# Mutating a nanobody against an EthD domain-containing protein

Target, a bacterial EthD domain-containing protein: MSICRTTIVEFHTEADAEALIKDYNENYESMFPTVEIVLNSKVNPTTTINNAVFADMESIEKTDSEARQAFLEKHKNGMKNVITYVGEVTLSK

Starting binder, a 124-residue nanobody (VHH): QVQLVESGGGLVQTGDSLRLSCAASGRTISRYGLGWFRQAPGKERELVAAIQGIDDSTYYADFAKGRFTISRDNAKNMLYLRMSSLKPEDTAVYYCAASFEPLLVRSPEGYQYWGQGTQVTVSS

Modelled complex:
Amino acid sequence: MSICRTTIVEFHTEADAEALIKDYNENYESMFPTVEIVLNSKVNPTTTINNAVFADMESIEKTDSEARQAFLEKHKNGMKNVITYVGEVTLSK
Amino acid sequence: QVQLVESGGGLVQTGDSLRLSCAASGRTISRYGLGWFRQAPGKERELVAAIQGIDDSTYYADFAKGRFTISRDNAKNMLYLRMSSLKPEDTAVYYCAASFEPLLVRSPEGYQYWGQGTQVTVSS
Repeated sequence: MSICRTTIVEFHTEADAEALIKDYNENYESMFPTVEIVLNSKVNPTTTINNAVFADMESIEKTDSEARQAFLEKHKNGMKNVITYVGEVTLSK
Repeated sequence: QVQLVESGGGLVQTGDSLRLSCAASGRTISRYGLGWFRQAPGKERELVAAIQGIDDSTYYADFAKGRFTISRDNAKNMLYLRMSSLKPEDTAVYYCAASFEPLLVRSPEGYQYWGQGTQVTVSS
């Protein structure tokens, strides 16, 4: 049963959000070796929502990569708030 | 597949200090975001303190600043909350919690694993 990790980030500034979005778009493949689907969207100039779908909870627990860690370290100071949810995928098309 | 068990609660007097411990098992919690929450009767569960998995940066609720210290021991797979200058208002069930998110998580909805809780009662 697939699960989705939803991460909502509010940034301090629009520049911080744009920096993360650019870096993410350029480097996402190296960060998610076990992910099935990723969607990163911009809700407003300072807020993004990321949805990442994994096959199961074990895949999330095992998939944190050095590339993802480095990415988070690089952008953490631009992040004002982070909220993360994990839930069951009930429909995917 | 992480089990969390709190200990160290009890009945203490106003002004006392107390250290809560949280033992994790099943998996290493070294990269998890970790937090302590509390719930007083009739109130919602509220964040006390959190520590990031990414770099051990800490966050404290306003009522905890200057009085409480969160820390972790990755070698022992333990999370701690040292509480000093305790007040009757600190009376609550205290819960440890863990999140897959290594960044700061402030809301209870962002934590996937919870302990059963330990009671802290502070008498005047």

The site on the target has a helical side, which includes M57, I60, E61, R68, Q69, L72, E73 and K76, and a strand side, which includes R5, T7 and K80 to V86. Loops contribute D64, S65 and M79. Numbering runs sequentially along each chain and follows no antibody scheme.

Every structure and outcome here is computed, and nothing has been measured. Each round mutates the reference, the best design so far, and is compared with it.

## Round 1: Y32A/I54T

With Y32A/I54T in place, the binder is predicted to underperform the reference. In CDR1, Y32 only grazes target E61, while I54 in CDR2 rests against target L72 and E73. The variant has no reliable pose. Both mutations remove hydrophobic surface, but their effects cannot be separated.

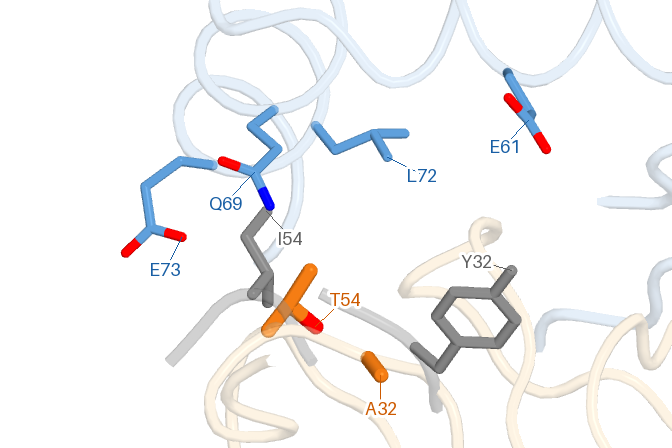
Y32A/I54T near target E61, Q69, L72 and E73, with old side chains gray, new ones orange and target residues blue. Here and below, any dashes link polar atoms that lie close in one sampled model; only those that persist from model to model count as bonds in the text.

## Round 2: G110Y/Y113A

The G110Y/Y113A variant is expected to bind the target far worse. Both positions lie in CDR3, where G110 just reaches target T84 and Y113 hydrogen-bonds to target E61. The model cannot place the variant with confidence. Alanine cannot make that bond, and a tyrosine at 110 may crowd the strand.

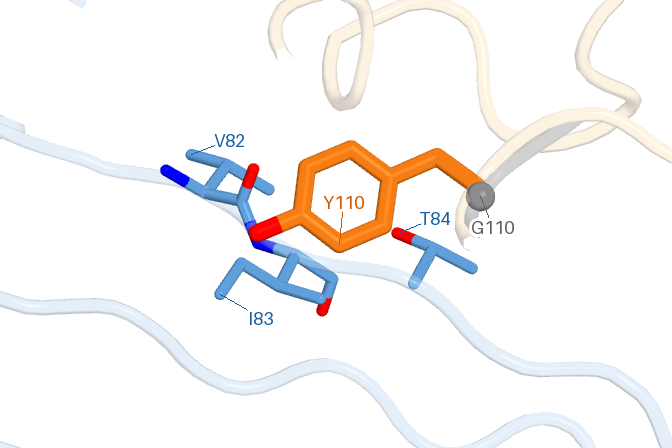
G110Y, laid onto the earlier pose, with target V82, I83 and T84.

## Round 3: R27S/D55T

Modelling of R27S/D55T against the target places it below the reference. R27 in CDR1 forms a salt bridge with target E61, and D55 in CDR2 forms one with target K76. No dependable pose emerges. Both replacements are short and neutral, so lost charge pairing is a plausible cause.

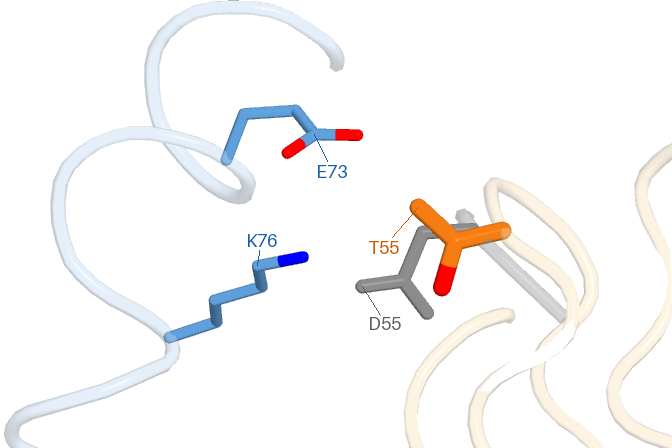
D55T, laid onto the earlier pose, with target E73 and K76.

## Round 4: R31I/I54R

In terms of predicted binding, R31I/I54R is a step backward. R31 in CDR1 pairs with the charge of target D64 and hydrogen-bonds to its backbone, which an isoleucine side chain cannot do. Arginine at 54 brings a charge to where isoleucine meets target L72. The pose is uncertain, and either mutation could be responsible.

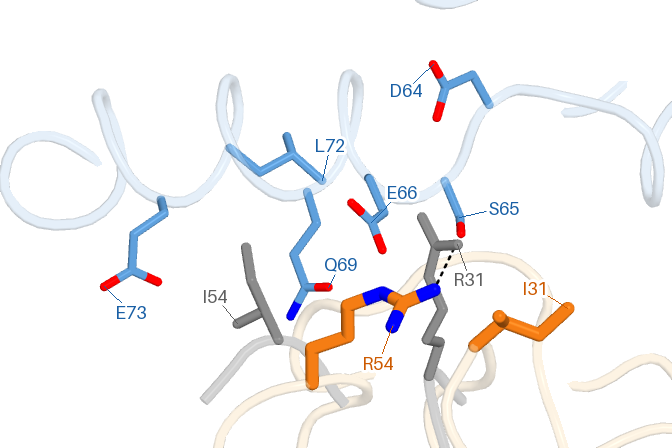
R31I/I54R with target D64, Q69, L72 and E73.

## Round 5: G53S/F100L

Model output for G53S/F100L: essentially unaltered binding. Position 53 in CDR2 has no stable target contact with either residue. F100 in CDR3 lies across target M57, I60, E61 and V86, whereas leucine reaches only E61.

The pose shifts. Binder R27 and D55 lose their salt bridges, but binder E101 gains one with target R5, and the L104 backbone hydrogen-bonds to target T84. These changes may cancel out. The reference stays.

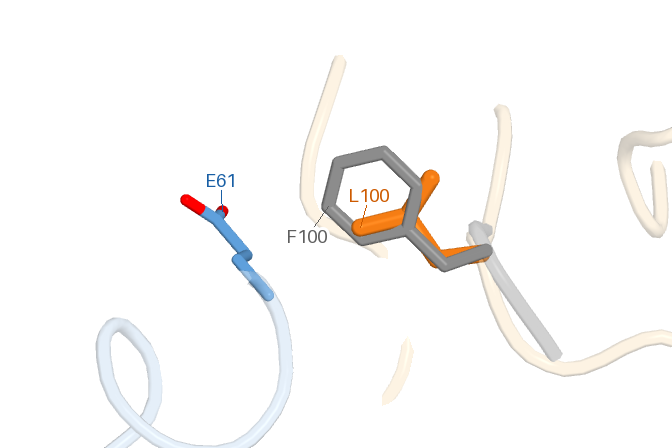
F100L and target E61, with the old binder laid onto the new pose.

## Round 6: R27K/R31T

Effect on affinity, R27K/R31T: none expected. Neither new residue holds a steady contact, so the salt bridges to target E61 and D64 disappear. Binder D55 and E109 also stop packing against target K76 and Y85. The two CDR1 arginines appear dispensable, perhaps because exposed charges gain little by pairing in water. The starting design remains the reference.

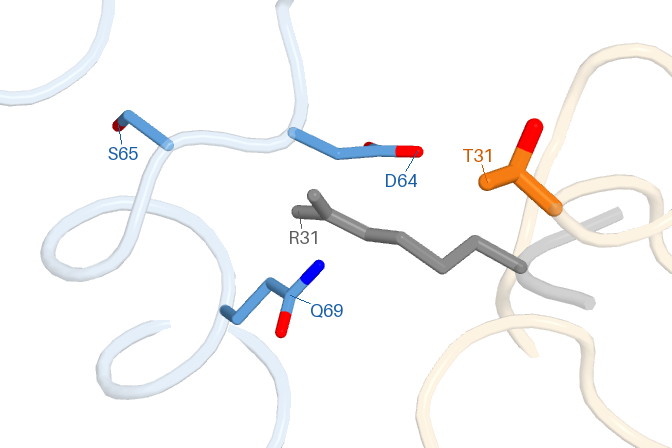
R31T with target D64, S65 and Q69.

## Round 7: F100R/R106N

With F100R/R106N in place, the binder is predicted to fall short of the reference. R106 in CDR3 only brushes target K80 and N81, and the variant has no trustworthy pose. Arginine at 100 may be a poor match for the nonpolar target residues M57, I60 and V86, although R106N could also contribute.

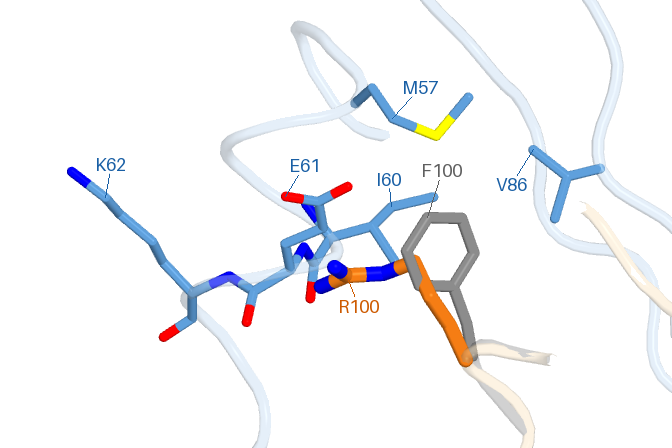
F100R, laid onto the earlier pose, with target M57, I60, E61 and V86.

## Round 8: Q52D/G110S

The Q52D/G110S variant is predicted to bind far better. Q52 in CDR2 has no lasting contact, but aspartate forms a salt bridge with target K76. Binder S57 now hydrogen-bonds to that lysine, and I54 packs against it as D55 stops doing so.

In CDR3, S110 rests on target T84 and hydrogen-bonds to its backbone, while V105 gains contact with target V82. The pair seems to secure both sides of the site, though neither mutation can take the credit alone. This variant becomes the reference.

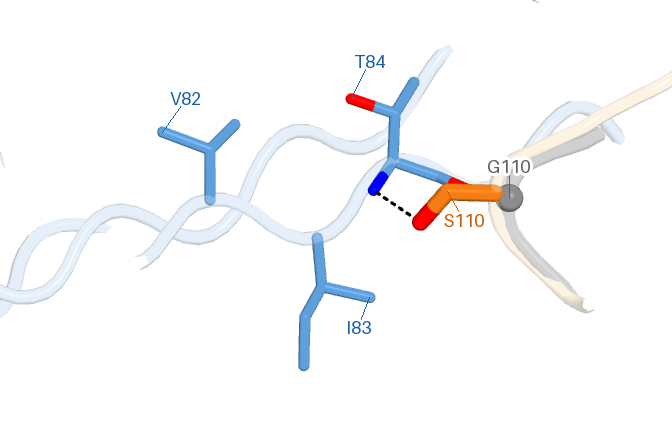
G110S with target V82, I83 and T84.

## Round 9: S57D/S110G

Modelling ranks S57D/S110G below the reference. Binder D57 turns the hydrogen bond to target K76 into a salt bridge, while G110 gives up the bond to the target T84 backbone. Binder V105 leaves target V82, and R31 loses its salt bridge. The missing serine may explain the drop, but so may a third aspartate crowding one lysine.

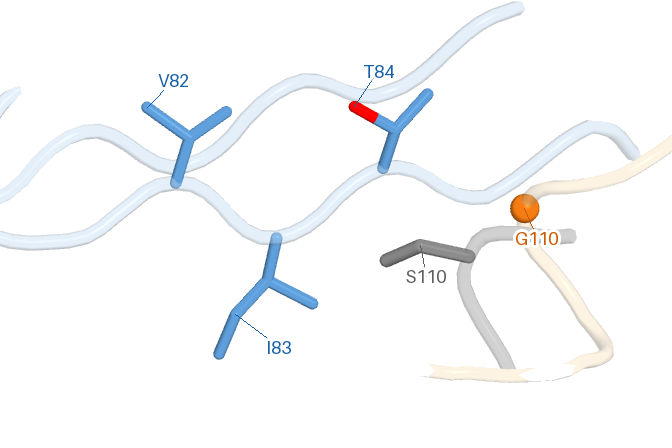
S110G with target V82, I83 and T84.

## Round 10: I54N

For predicted binding, I54N is a large step backward. Isoleucine covers target L72, E73 and K76. Asparagine hydrogen-bonds to target Q69 and E73 but leaves L72 and K76. This single mutation suggests that nonpolar packing on this helix is worth more than added polar bonds.

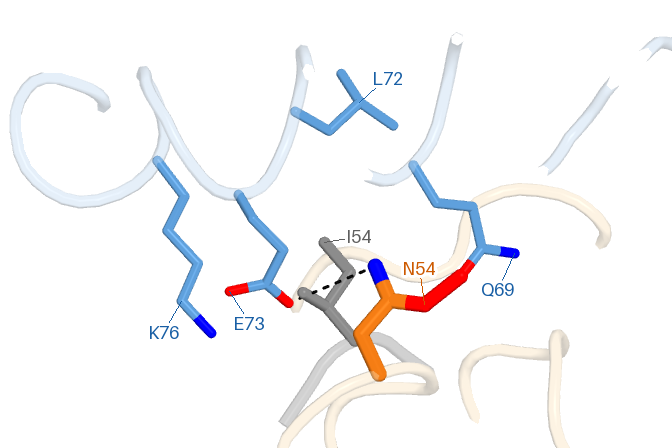
I54N with target Q69, L72, E73 and K76.

## Round 11: I54Y

Model output for I54Y: severely impaired binding. Tyrosine keeps all of the isoleucine's partners, adds target Q69 and hydrogen-bonds to its backbone. Elsewhere, binder R31 pulls away from target D64, and E101 from target V82. The ring may be too bulky to let the rest of the binder settle.

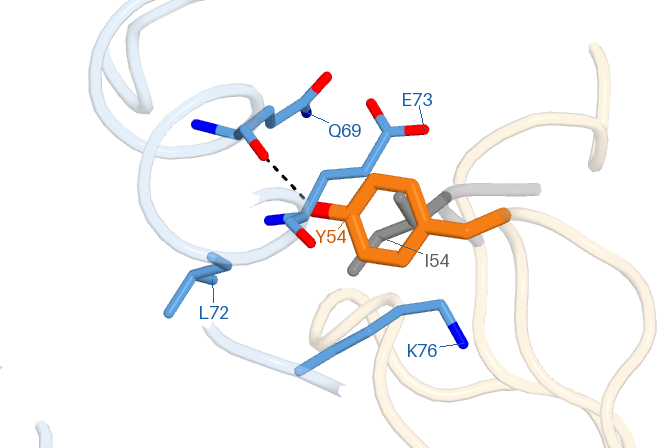
I54Y with target Q69, L72, E73 and K76.

## Round 12: R31K/E101D

Expected effect on affinity, R31K/E101D: detrimental. Binder K31 still touches target D64 but loses the salt bridge and the contact with target Q69. In CDR3, D101 keeps the hydrogen bond to target T84 but no longer reaches V82. Both charges are preserved, so reach or shape probably matters at one or both positions.

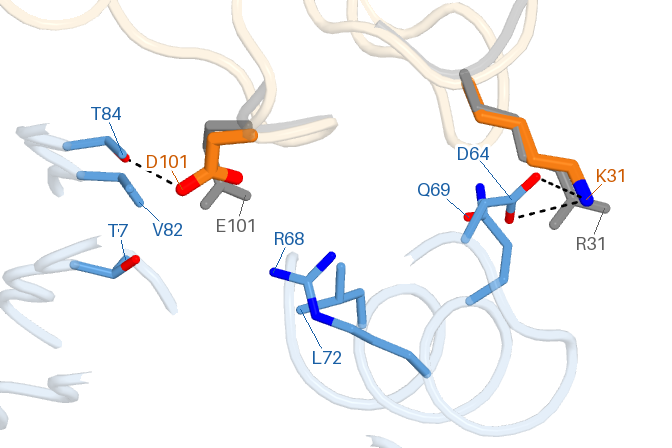
R31K/E101D with target D64, R68, Q69, V82 and T84.

## Round 13: F100G

With F100G in place, the binder is predicted to match the reference. Glycine gives up the packing on target M57, I60, E61 and V86 and only grazes R5. Binder E101 also loses its contact with target V82 and its hydrogen bond to T84. The contacts do not explain why this costs so little, but as in round 5, the ring appears optional. The reference is unchanged.

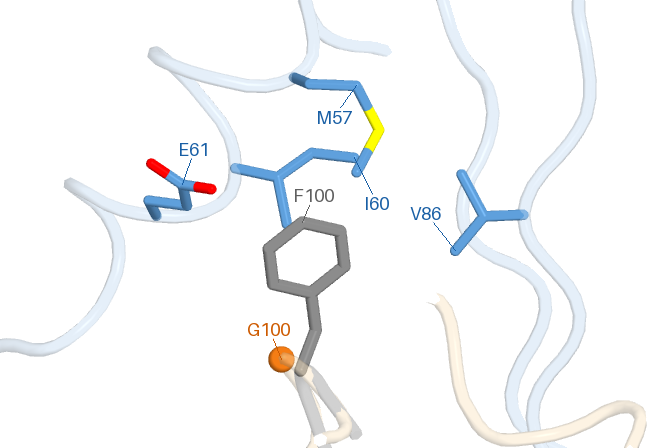
F100G with target M57, I60, E61 and V86.

## Round 14: E101S/L103M

The E101S/L103M variant is expected to bind worse. Binder S101 still touches target T84 but loses the hydrogen bond and the contact with V82. In CDR3, M103 meets the same target residues as leucine: L72, K76, M79 and V82. This is the second decline involving a shorter residue at 101, although the more flexible methionine may also carry a cost.

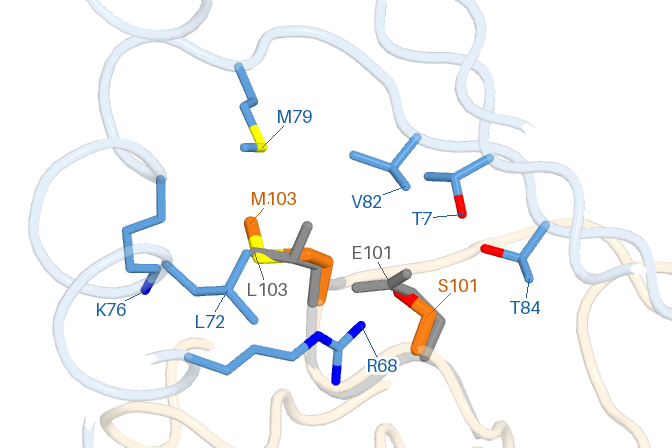
E101S/L103M with target L72, K76, M79, V82 and T84.

## Round 15: L103W

Modelling of L103W places it far below the reference. Tryptophan also meets target L72, K76, M79 and V82, but its neighbours rearrange. Binder E101 and V105 lose contact with target V82, and E101 trades its hydrogen bond to target T84 for a salt bridge with R5. The hydrophobic patch between helix and strand probably suits leucine's size and leaves little room for an indole.

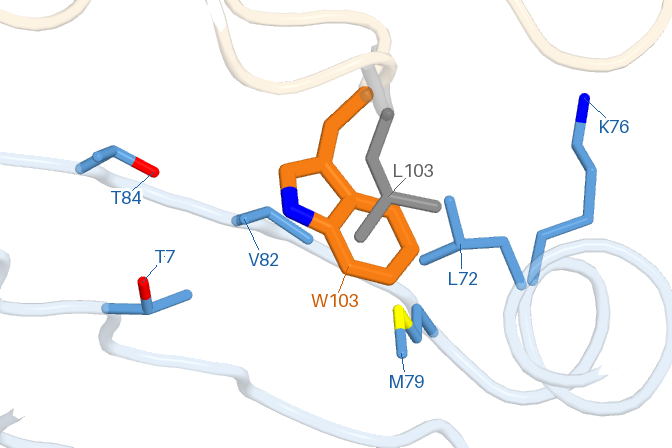
L103W with target L72, K76, M79, V82 and T84.

## Round 16: L104A

In terms of predicted binding, L104A is an improvement. L104 in CDR3 hardly meets target V82, yet the smaller alanine packs against both V82 and I83. Binder I54 gains contact with target Q69, D55 with K76 and F100 with R5. In exchange, F100 leaves target E61, and E101 loses V82 and the hydrogen bond to T84. Trimming the side chain may let the loop sit closer to the strand. L104A joins Q52D/G110S in the reference.

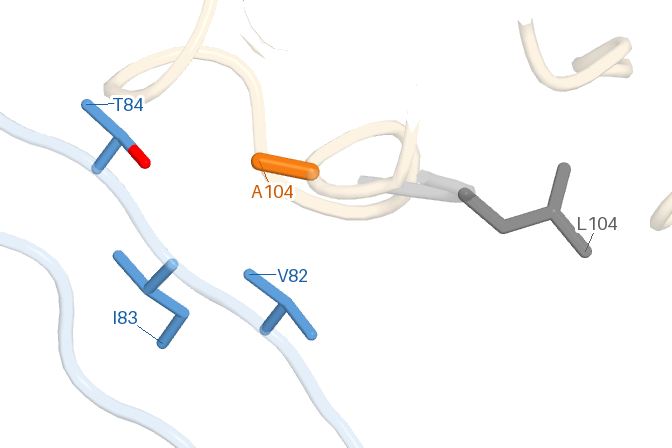
L104A with target V82, I83 and T84, the old binder laid onto the new pose.

## Round 17: R31N

Model output for R31N: little change in binding. Asparagine still packs against target D64 and Q69, and a hydrogen bond to D64 replaces the salt bridge. As in round 6, binder position 31 does not seem to need a charge. The mutation is not carried forward.

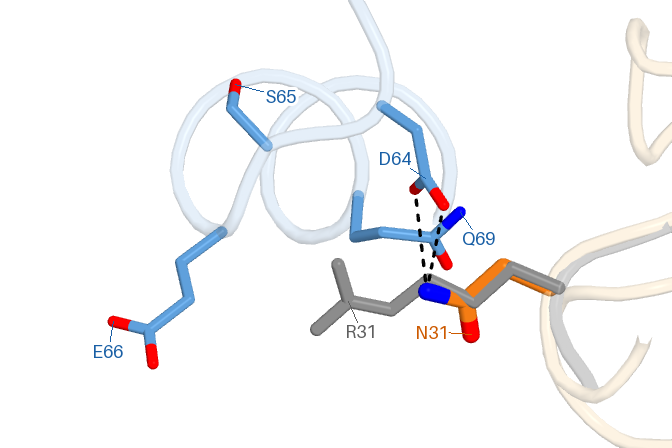
R31N with target D64, S65, E66 and Q69.

## Round 18: R31N/I54V

Effect on affinity, R31N/I54V: none expected. Binder N31 now hydrogen-bonds to target Q69 and leaves D64. V54 loses target Q69 but keeps L72 and E73, while binder F100 and P102 gain contacts with target R68. Since R31N alone is neutral, valine appears tolerated, probably because it is compact and nonpolar like isoleucine. The reference stays.

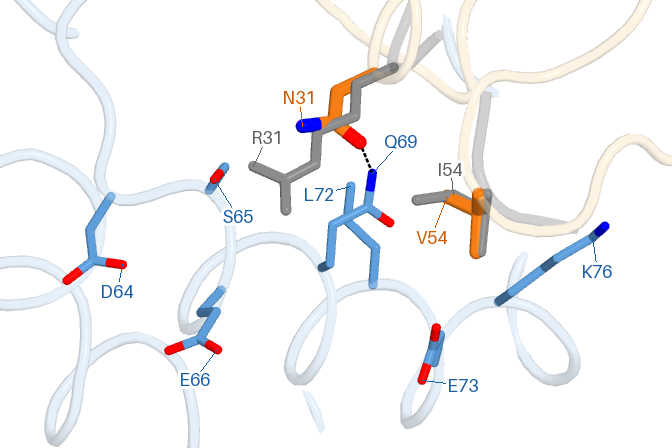
R31N/I54V with target D64, Q69, L72 and E73.

## The final design

The best design is Q52D/L104A/G110S, from round 16. It is predicted to bind far better than the starting nanobody, with moderate confidence in the modelled interface.

Final sequence: QVQLVESGGGLVQTGDSLRLSCAASGRTISRYGLGWFRQAPGKERELVAAIDGIDDSTYYADFAKGRFTISRDNAKNMLYLRMSSLKPEDTAVYYCAASFEPLAVRSPESYQYWGQGTQVTVSS

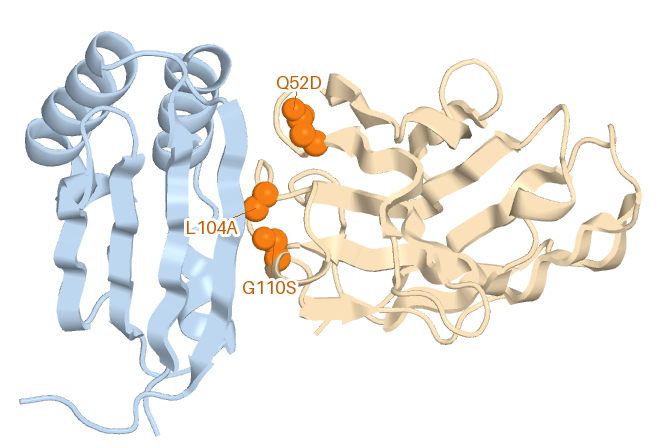
The whole final complex, with the target pale blue, the binder pale orange and the side chains that differ from the start as orange spheres.

## What this target wants from a binder

The predictions favor medium-sized aliphatic side chains against the helix around target L72: isoleucine or valine at binder position 54, and leucine at 103, which also reaches target V82. They favor aspartate at 52, facing target K76 alongside binder D55 and S57, together with serine at 110, bonded to the target T84 backbone. Those two mutations were only introduced as a pair.

Along the strand, the predictions prefer alanine to leucine at binder position 104. Glutamate seems worth keeping at 101, where it ends up paired with target R5 and R68, although it was never mutated alone. Binder R27, R31 and F100 make conspicuous contacts yet can be replaced at little predicted cost.

The clearest choices to avoid are asparagine or tyrosine at 54 and tryptophan at 103. On this surface, the predictions reward a side chain that fits over one that adds bulk or hydrogen bonds.